Substitutions in a nanobody designed against a Planococcus DUF3006 protein

A lone helical arginine stood beside the largely hydrophobic strands of the site addressed here, on the DUF3006 domain-containing protein from Planococcus. The binder was a nanobody (VHH). All structures and effects on binding described below were computed, not measured.

Target sequence, possibly one domain of the protein: MKGILDRIEDDLYAVILVEEEGLELILPANRLPAGSTINSWFNIDAEDGQLAVTLDYETSFIKTKQAEEIMARLRKQKKGSRFKRE

Starting nanobody: QVQLQESGGGLVQTGGSLRLSCKASGRTSSILSTAWSRQAPGKQREFVASISSIRGSTYYSGSVKGRFTVSRDNAKETVYLQMNDLKPEDSAVYYCAAGDFVWSGGYLSWYEYWGRGTQVTVSS

Predicted complex (target, then binder):
Amino acid sequence: MKGILDRIEDDLYAVILVEEEGLELILPANRLPAGSTINSWFNIDAEDGQLAVTLDYETSFIKTKQAEEIMARLRKQKKGSRFKRE
Amino acid sequence: QVQLQESGGGLVQTGGSLRLSCKASGRTSSILSTAWSRQAPGKQREFVASISSIRGSTYYSGSVKGRFTVSRDNAKETVYLQMNDLKPEDSAVYYCAAGDFVWSGGYLSWYEYWGRGTQVTVSS
């Protein structure tokens, strides 16, 4: 199951939005994998009968690239439409 | 490092009430949520209800919402499940579980600490 780091509350609690359920998972921020940032994606599983949260670098990379491409397209479209030639 | 002990189970007639207790001991400061689950013979373990220690938020399965109430007494390190309007399909062994996360879904496999269970039997 996949989720995205939405926010840190009170500098203590990480709030992860779980994609497939539309629900929040809250855990201590110190349980996040090293390298976690806001909008990092995670795989959320059970390992040895307990919650496991691991970075999903592939999903994080793909989602970041998609967002950059959308922003680049919007900037190019805005620039082109303002100075459009016949 | 956390031990959980359920109590309060028993035999009750349809429409009756019971109150279960889950007492925690050990390193209880690490607990962020306590969940109740149940398992009837031949069935899979089912999420029932949970309560967070952060803000006391509660979550219920659809099958018990409106009939069951989960609550917490921090001074006693005890979580309660008040079960009202009991039905034969509520008969099961009830377990409490504790984890260092808060989750409103039914993924019981994430909980690290479990009690030994208490039997609830609802007769017709």

Residues are numbered sequentially along each chain, not by an antibody scheme. Initially, CDR3 of the binder supplied most of the interface, running from that arginine, target R31, along the strands. CDR1 and CDR2 met the target around Y13.

In the first trial, F101→L was evaluated for binding, and the prediction was strongly unfavorable. This CDR3 phenylalanine had rested against target L25 and L51, whereas the variant could not be placed reliably. Leucine probably lacked the size and flat face needed there.

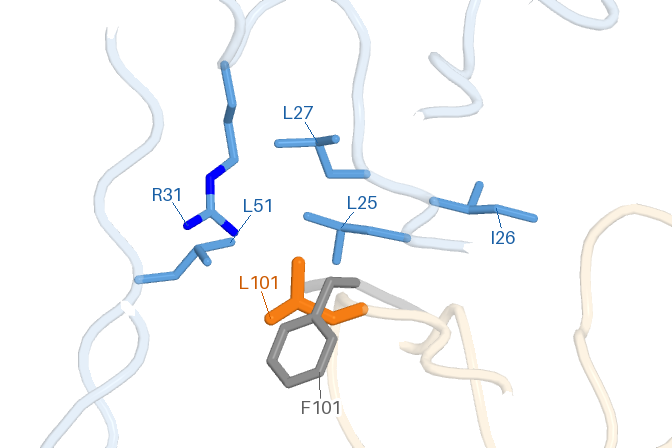
F101→L with target L25, I26, L27, R31 and L51, showing the old side chain in gray, the new in orange and target residues in blue. Only one of the repeated predictions is pictured each time, with dashes for its possible hydrogen bonds; the text counts only contacts that most of the models share.

Against the best design so far, still the starting one, V102→L lost on predicted affinity. This CDR3 position kept its backbone hydrogen bond to target I26 and added packing against it, so the contacts did not explain the loss.

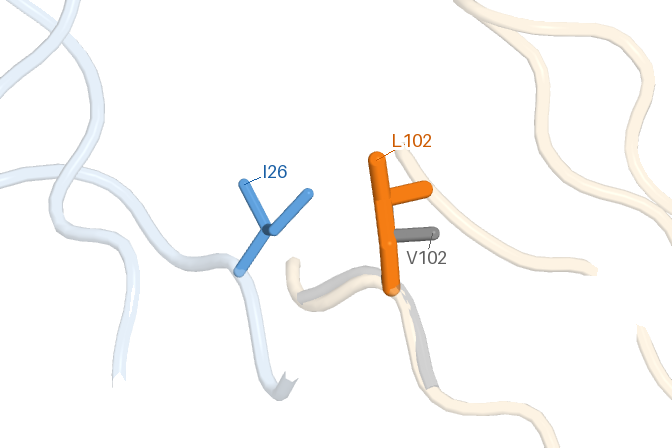
V102→L beside target I26.

Adding V102→A was expected to leave binding about the same. The backbone bond to target I26 survived, suggesting that it did not need valine. Elsewhere, binder I54 reached target I26, binder R55 paired with target E24 but approached the like-charged R7, and binder D100 lost packing on target R31. Valine was retained.

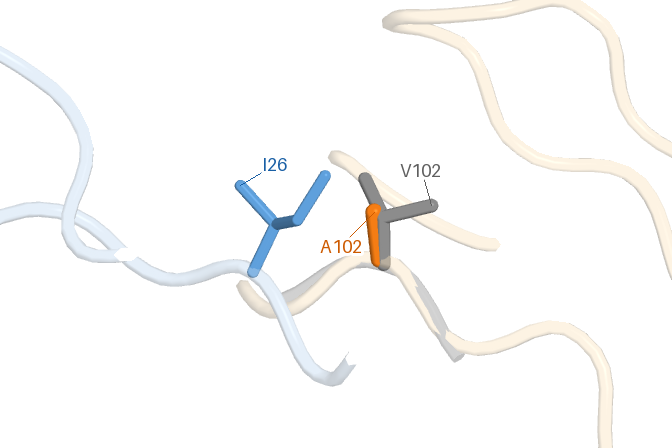
V102→A beside target I26.

With D100→Q, recognition of the target was predicted to deteriorate sharply. The CDR3 aspartate had lain against target R31 and formed a salt bridge with it, and no dependable complex emerged with glutamine. The missing negative charge was the likely cause.

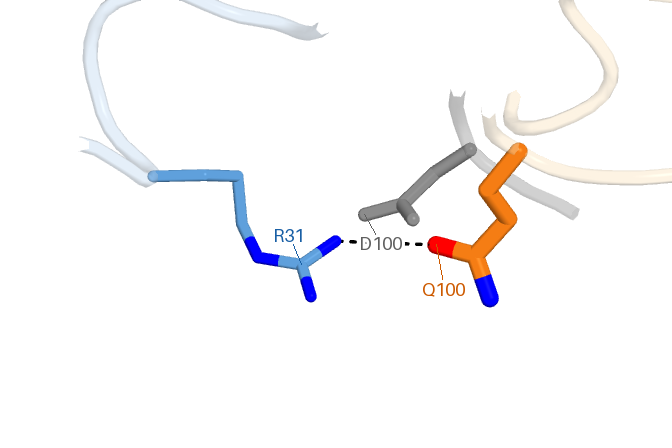
D100→Q beside target R31.

When W110→N was evaluated, the computed call was unfavorable. The CDR3 tryptophan had covered target M1, I44, A46 and L51 and made a backbone hydrogen bond to L51. The variant's binding mode was uncertain, plausibly because a small polar side chain could not cover this hydrophobic patch.

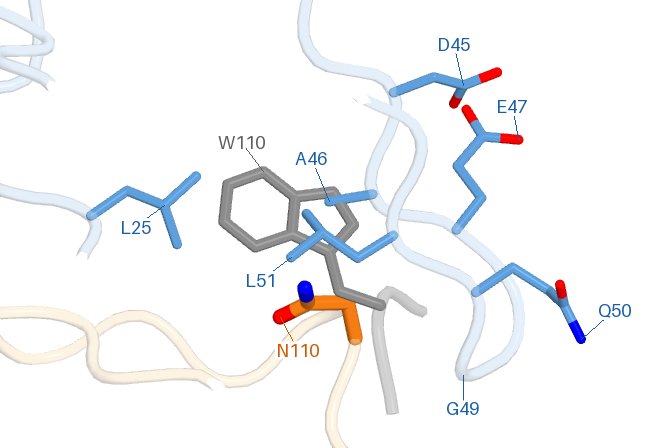
W110→N with target residues including L25, A46 and L51.

The S109→L variant beat the best design so far on predicted affinity. In CDR3, serine had grazed target A46, G49 and Q50, while leucine only brushed target M1. Binder S104, however, gained packing and hydrogen bonds with target E24, including one between backbones, as binder W103 left target E21 and E24. The benefit may therefore have come from a resettled loop. The substitution was carried forward.

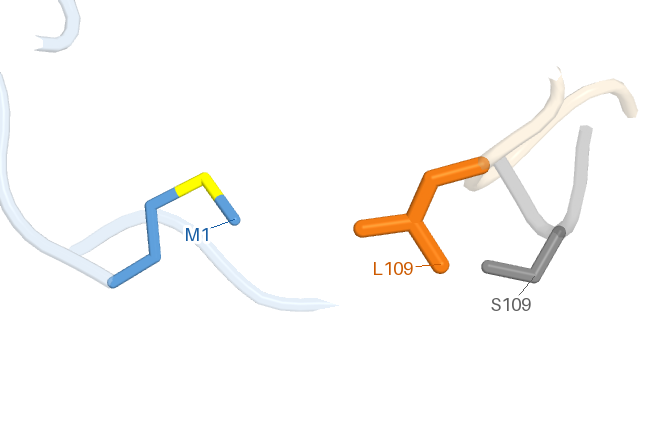
S109→L near target M1, with the old binder laid onto the new pose.

Adding R55→N was expected to tighten binding. The CDR2 arginine had formed a salt bridge with target E9, whereas asparagine made no lasting contact. Binder W103 gained packing on target M1, and binder W110 on target Q50, so better seating of CDR3 may have outweighed the lost charge pair. This substitution was also kept.

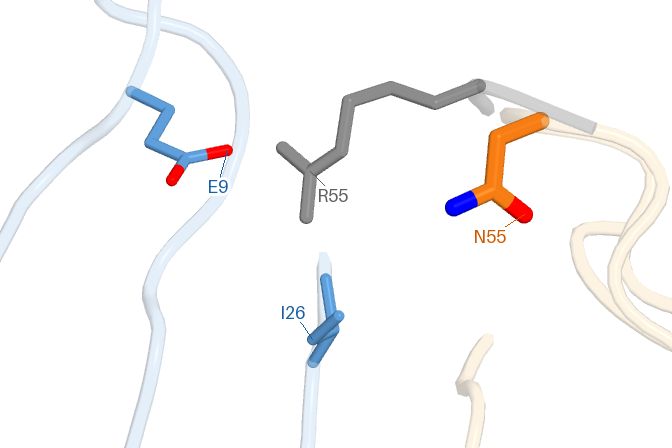
R55→N with target E9 and I26.

With Y111→M, modelled recognition deteriorated greatly. The CDR3 tyrosine had only skimmed target G49 and Q50, and methionine held no steady contact. Binder D100, W103 and W110 lost packing on target R31, M1 and Q50, respectively, suggesting that the tyrosine supported the loop's shape.

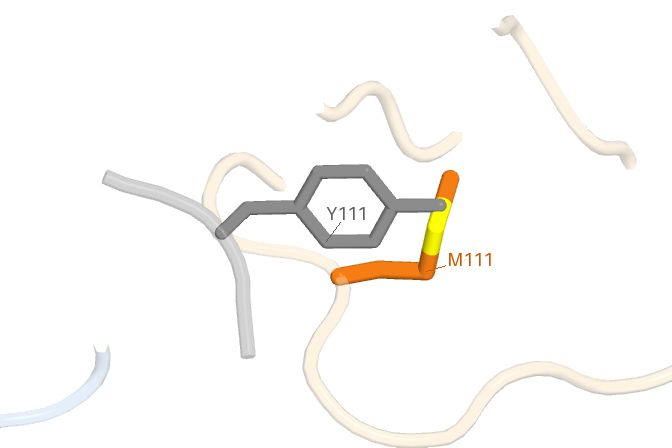
Close-up of Y111→M, with no target residue near enough to be drawn.

L32→T was assessed next, and the prediction was strongly unfavorable. This CDR1 leucine had nestled against the rings of target Y13 and P28. Threonine, shorter and more polar, probably could not replace that packing, and the variant had no reliable placement.

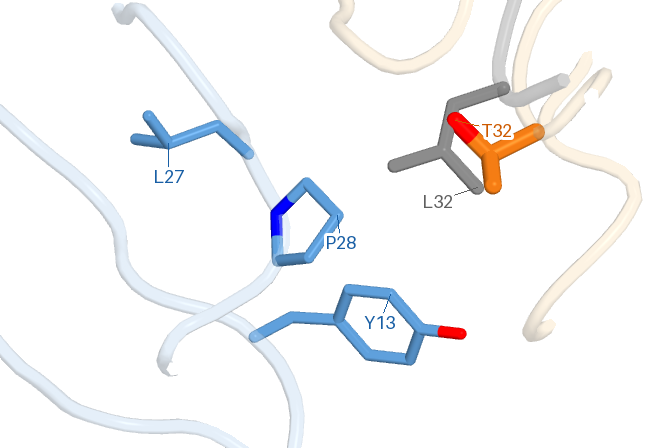
L32→T with target Y13, L27 and P28.

Against the best design so far, W103→M lost heavily on predicted affinity. The CDR3 tryptophan had spanned target M1, V18, L23 and L25, but methionine reached only L23 and L25. Binder W110 also lost its contact with target D45 and its backbone bond to target L51. The patch appeared to need a broad ring.

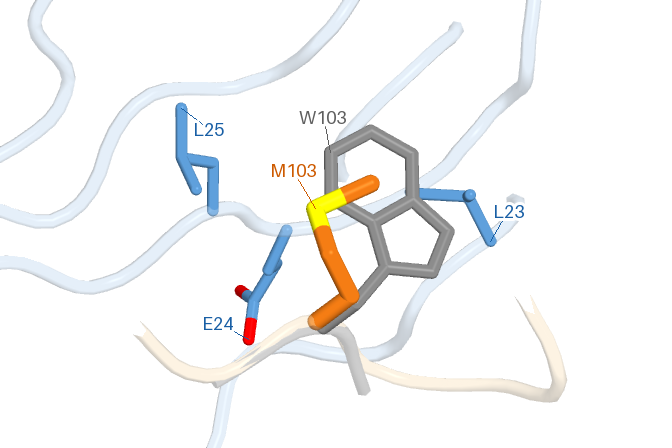
W103→M with target L23, E24 and L25, the old binder laid onto the new pose.

Introducing L108→V was expected to weaken binding. The CDR3 leucine had lightly touched target M1, and valine lightly touched target M1 and L23. These marginal contacts did not account for the result.

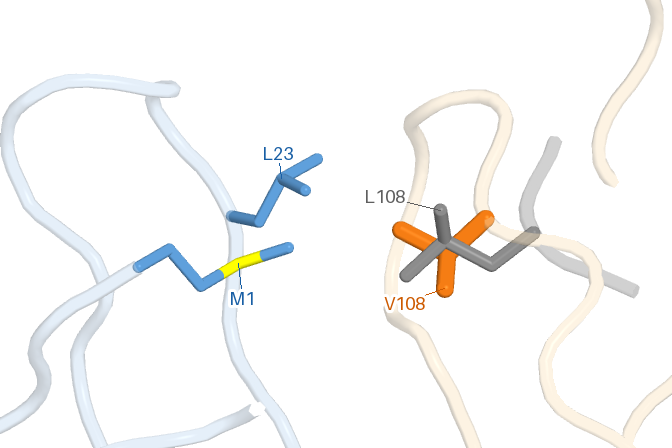
L108→V with target M1 and L23.

With S104→D, recognition was predicted to worsen. This CDR3 position kept its backbone pairing with target E24 but lost serine's additional hydrogen bond and packing, and now placed a negative charge near that glutamate. Aspartate gained a salt bridge to target K78 and a hydrogen bond to the backbone of target F83. Among other shifts, binder W103 left target V18, and binder W110 lost its backbone bond to target L51. Repulsion and loop displacement may have outweighed the new contacts.

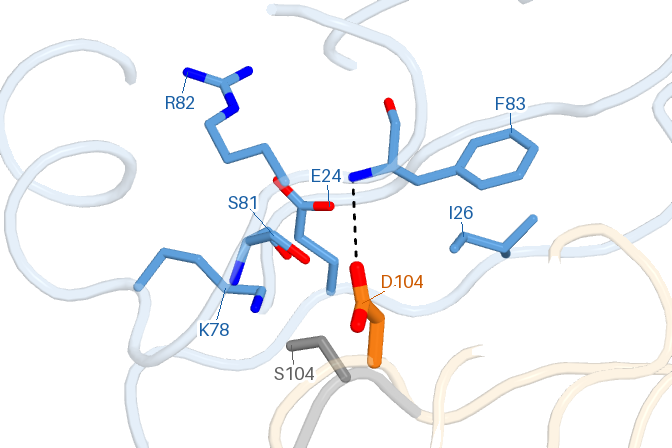
S104→D with target residues including E24, K78 and F83, the old binder laid onto the new pose.

On evaluation of L32→F, the computed call was strongly unfavorable. Leucine's packing on target Y13 and P28 gave way to an uncertain binding mode. Together with the threonine result, this suggested that the CDR1 position required a particular shape as well as hydrophobicity.

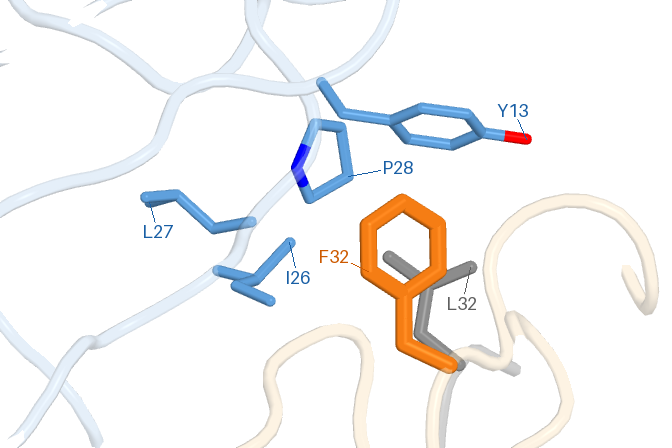
L32→F with target Y13, I26, L27 and P28.

The Y111→I variant fell far behind the best design so far on predicted affinity. Although tyrosine had made only glancing contact with target G49 and Q50, no trustworthy complex was obtained without it. As with methionine, an aliphatic side chain seemed unable to support CDR3 in the same way.

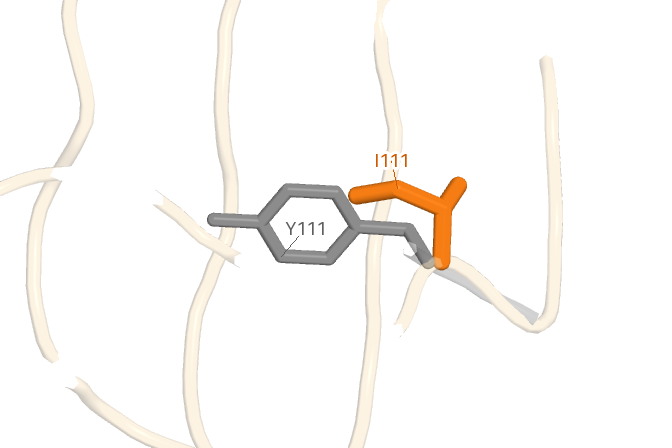
Close-up of Y111→I, with the variant laid onto the earlier design's pose.

Adding D100→L was expected to make binding much weaker. Aspartate had packed against target P28 and R31 and formed the salt bridge, while leucine made only a backbone hydrogen bond to R31. Binder W110 also lost packing on target Q50 and its backbone bond to target L51. Both neutral replacements thus pointed to a need for the charge.

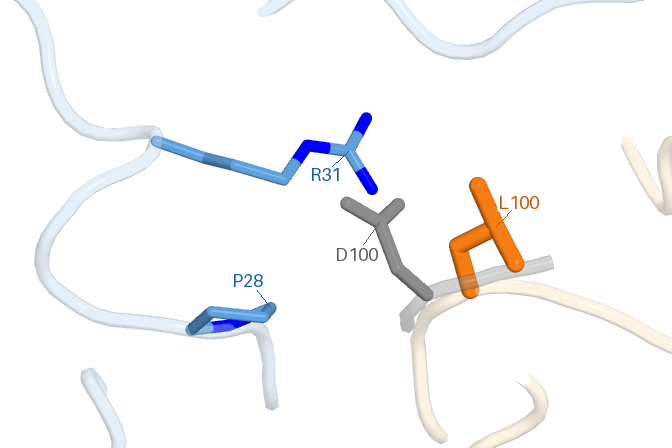
D100→L with target P28 and R31.

With Y107→R, modelled recognition declined. Arginine preserved this CDR3 position's packing on target L23, which binder L108 now joined, and added a hydrogen bond to the backbone of target E21. However, binder D100 lost packing on target R31, and binder W110 lost packing on target Q50 and its backbone bond to target L51. The local gain apparently came at a cost along the loop.

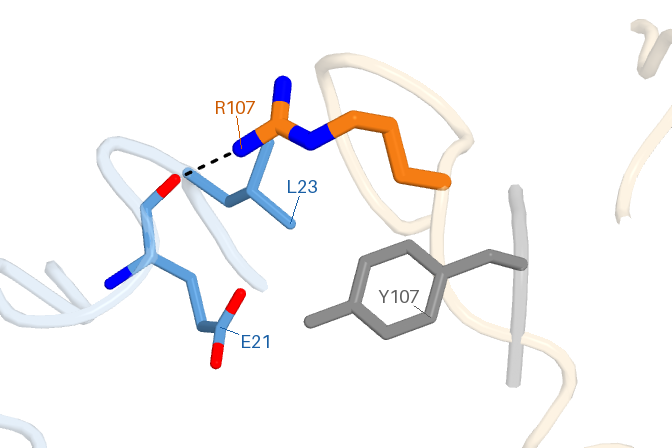
Y107→R with target E21 and L23.

E112→Q was evaluated for binding, and the prediction was favorable. The CDR3 glutamate had pressed against target Q50, whereas glutamine only grazed target G49, Q50 and L51. Binder V102 gained packing on target I26, while binder D100, W103 and W110 lost it on target R31, M1 and Q50, respectively. These contacts offered no clear explanation, although shedding a negative charge may have suited this acidic target. The substitution was kept.

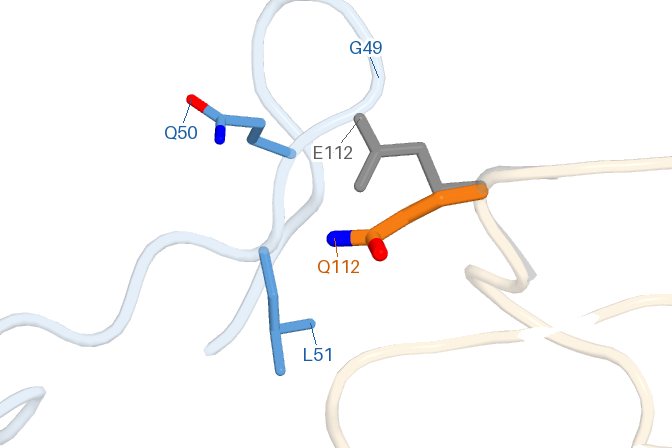
E112→Q with target G49, Q50 and L51, the old binder laid onto the new pose.

The best design overall was R55→N/S109→L/E112→Q. It was predicted to bind far better than the starting nanobody, and its interface was modelled with confidence.

Final nanobody: QVQLQESGGGLVQTGGSLRLSCKASGRTSSILSTAWSRQAPGKQREFVASISSINGSTYYSGSVKGRFTVSRDNAKETVYLQMNDLKPEDSAVYYCAAGDFVWSGGYLLWYQYWGRGTQVTVSS

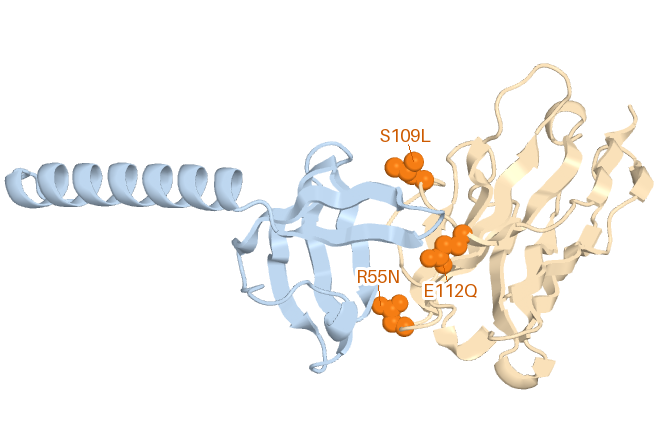
The final complex, with the target in pale blue, the binder in pale orange and the substituted side chains as orange spheres.

Taken together, the predictions favored large aromatic side chains on the target's hydrophobic strands: binder F101 on target L25 and L51, binder W103 on target V18, L23 and L25, and binder W110 on target M1, I44, A46 and L51. They also favored binder D100 opposite target R31, binder L32 against target Y13 and P28, and backbone pairing of binder V102 and S104 with target I26 and E24. Around this core, the preferred binder had valine or alanine at 102, tyrosines at 107 and 111, leucines at 108 and 109, and neutral amides at 55 and 112. The predictions argued against replacing these aromatics with nonaromatic residues, neutralizing binder D100, resizing binder L32, or placing an acid beside target E24.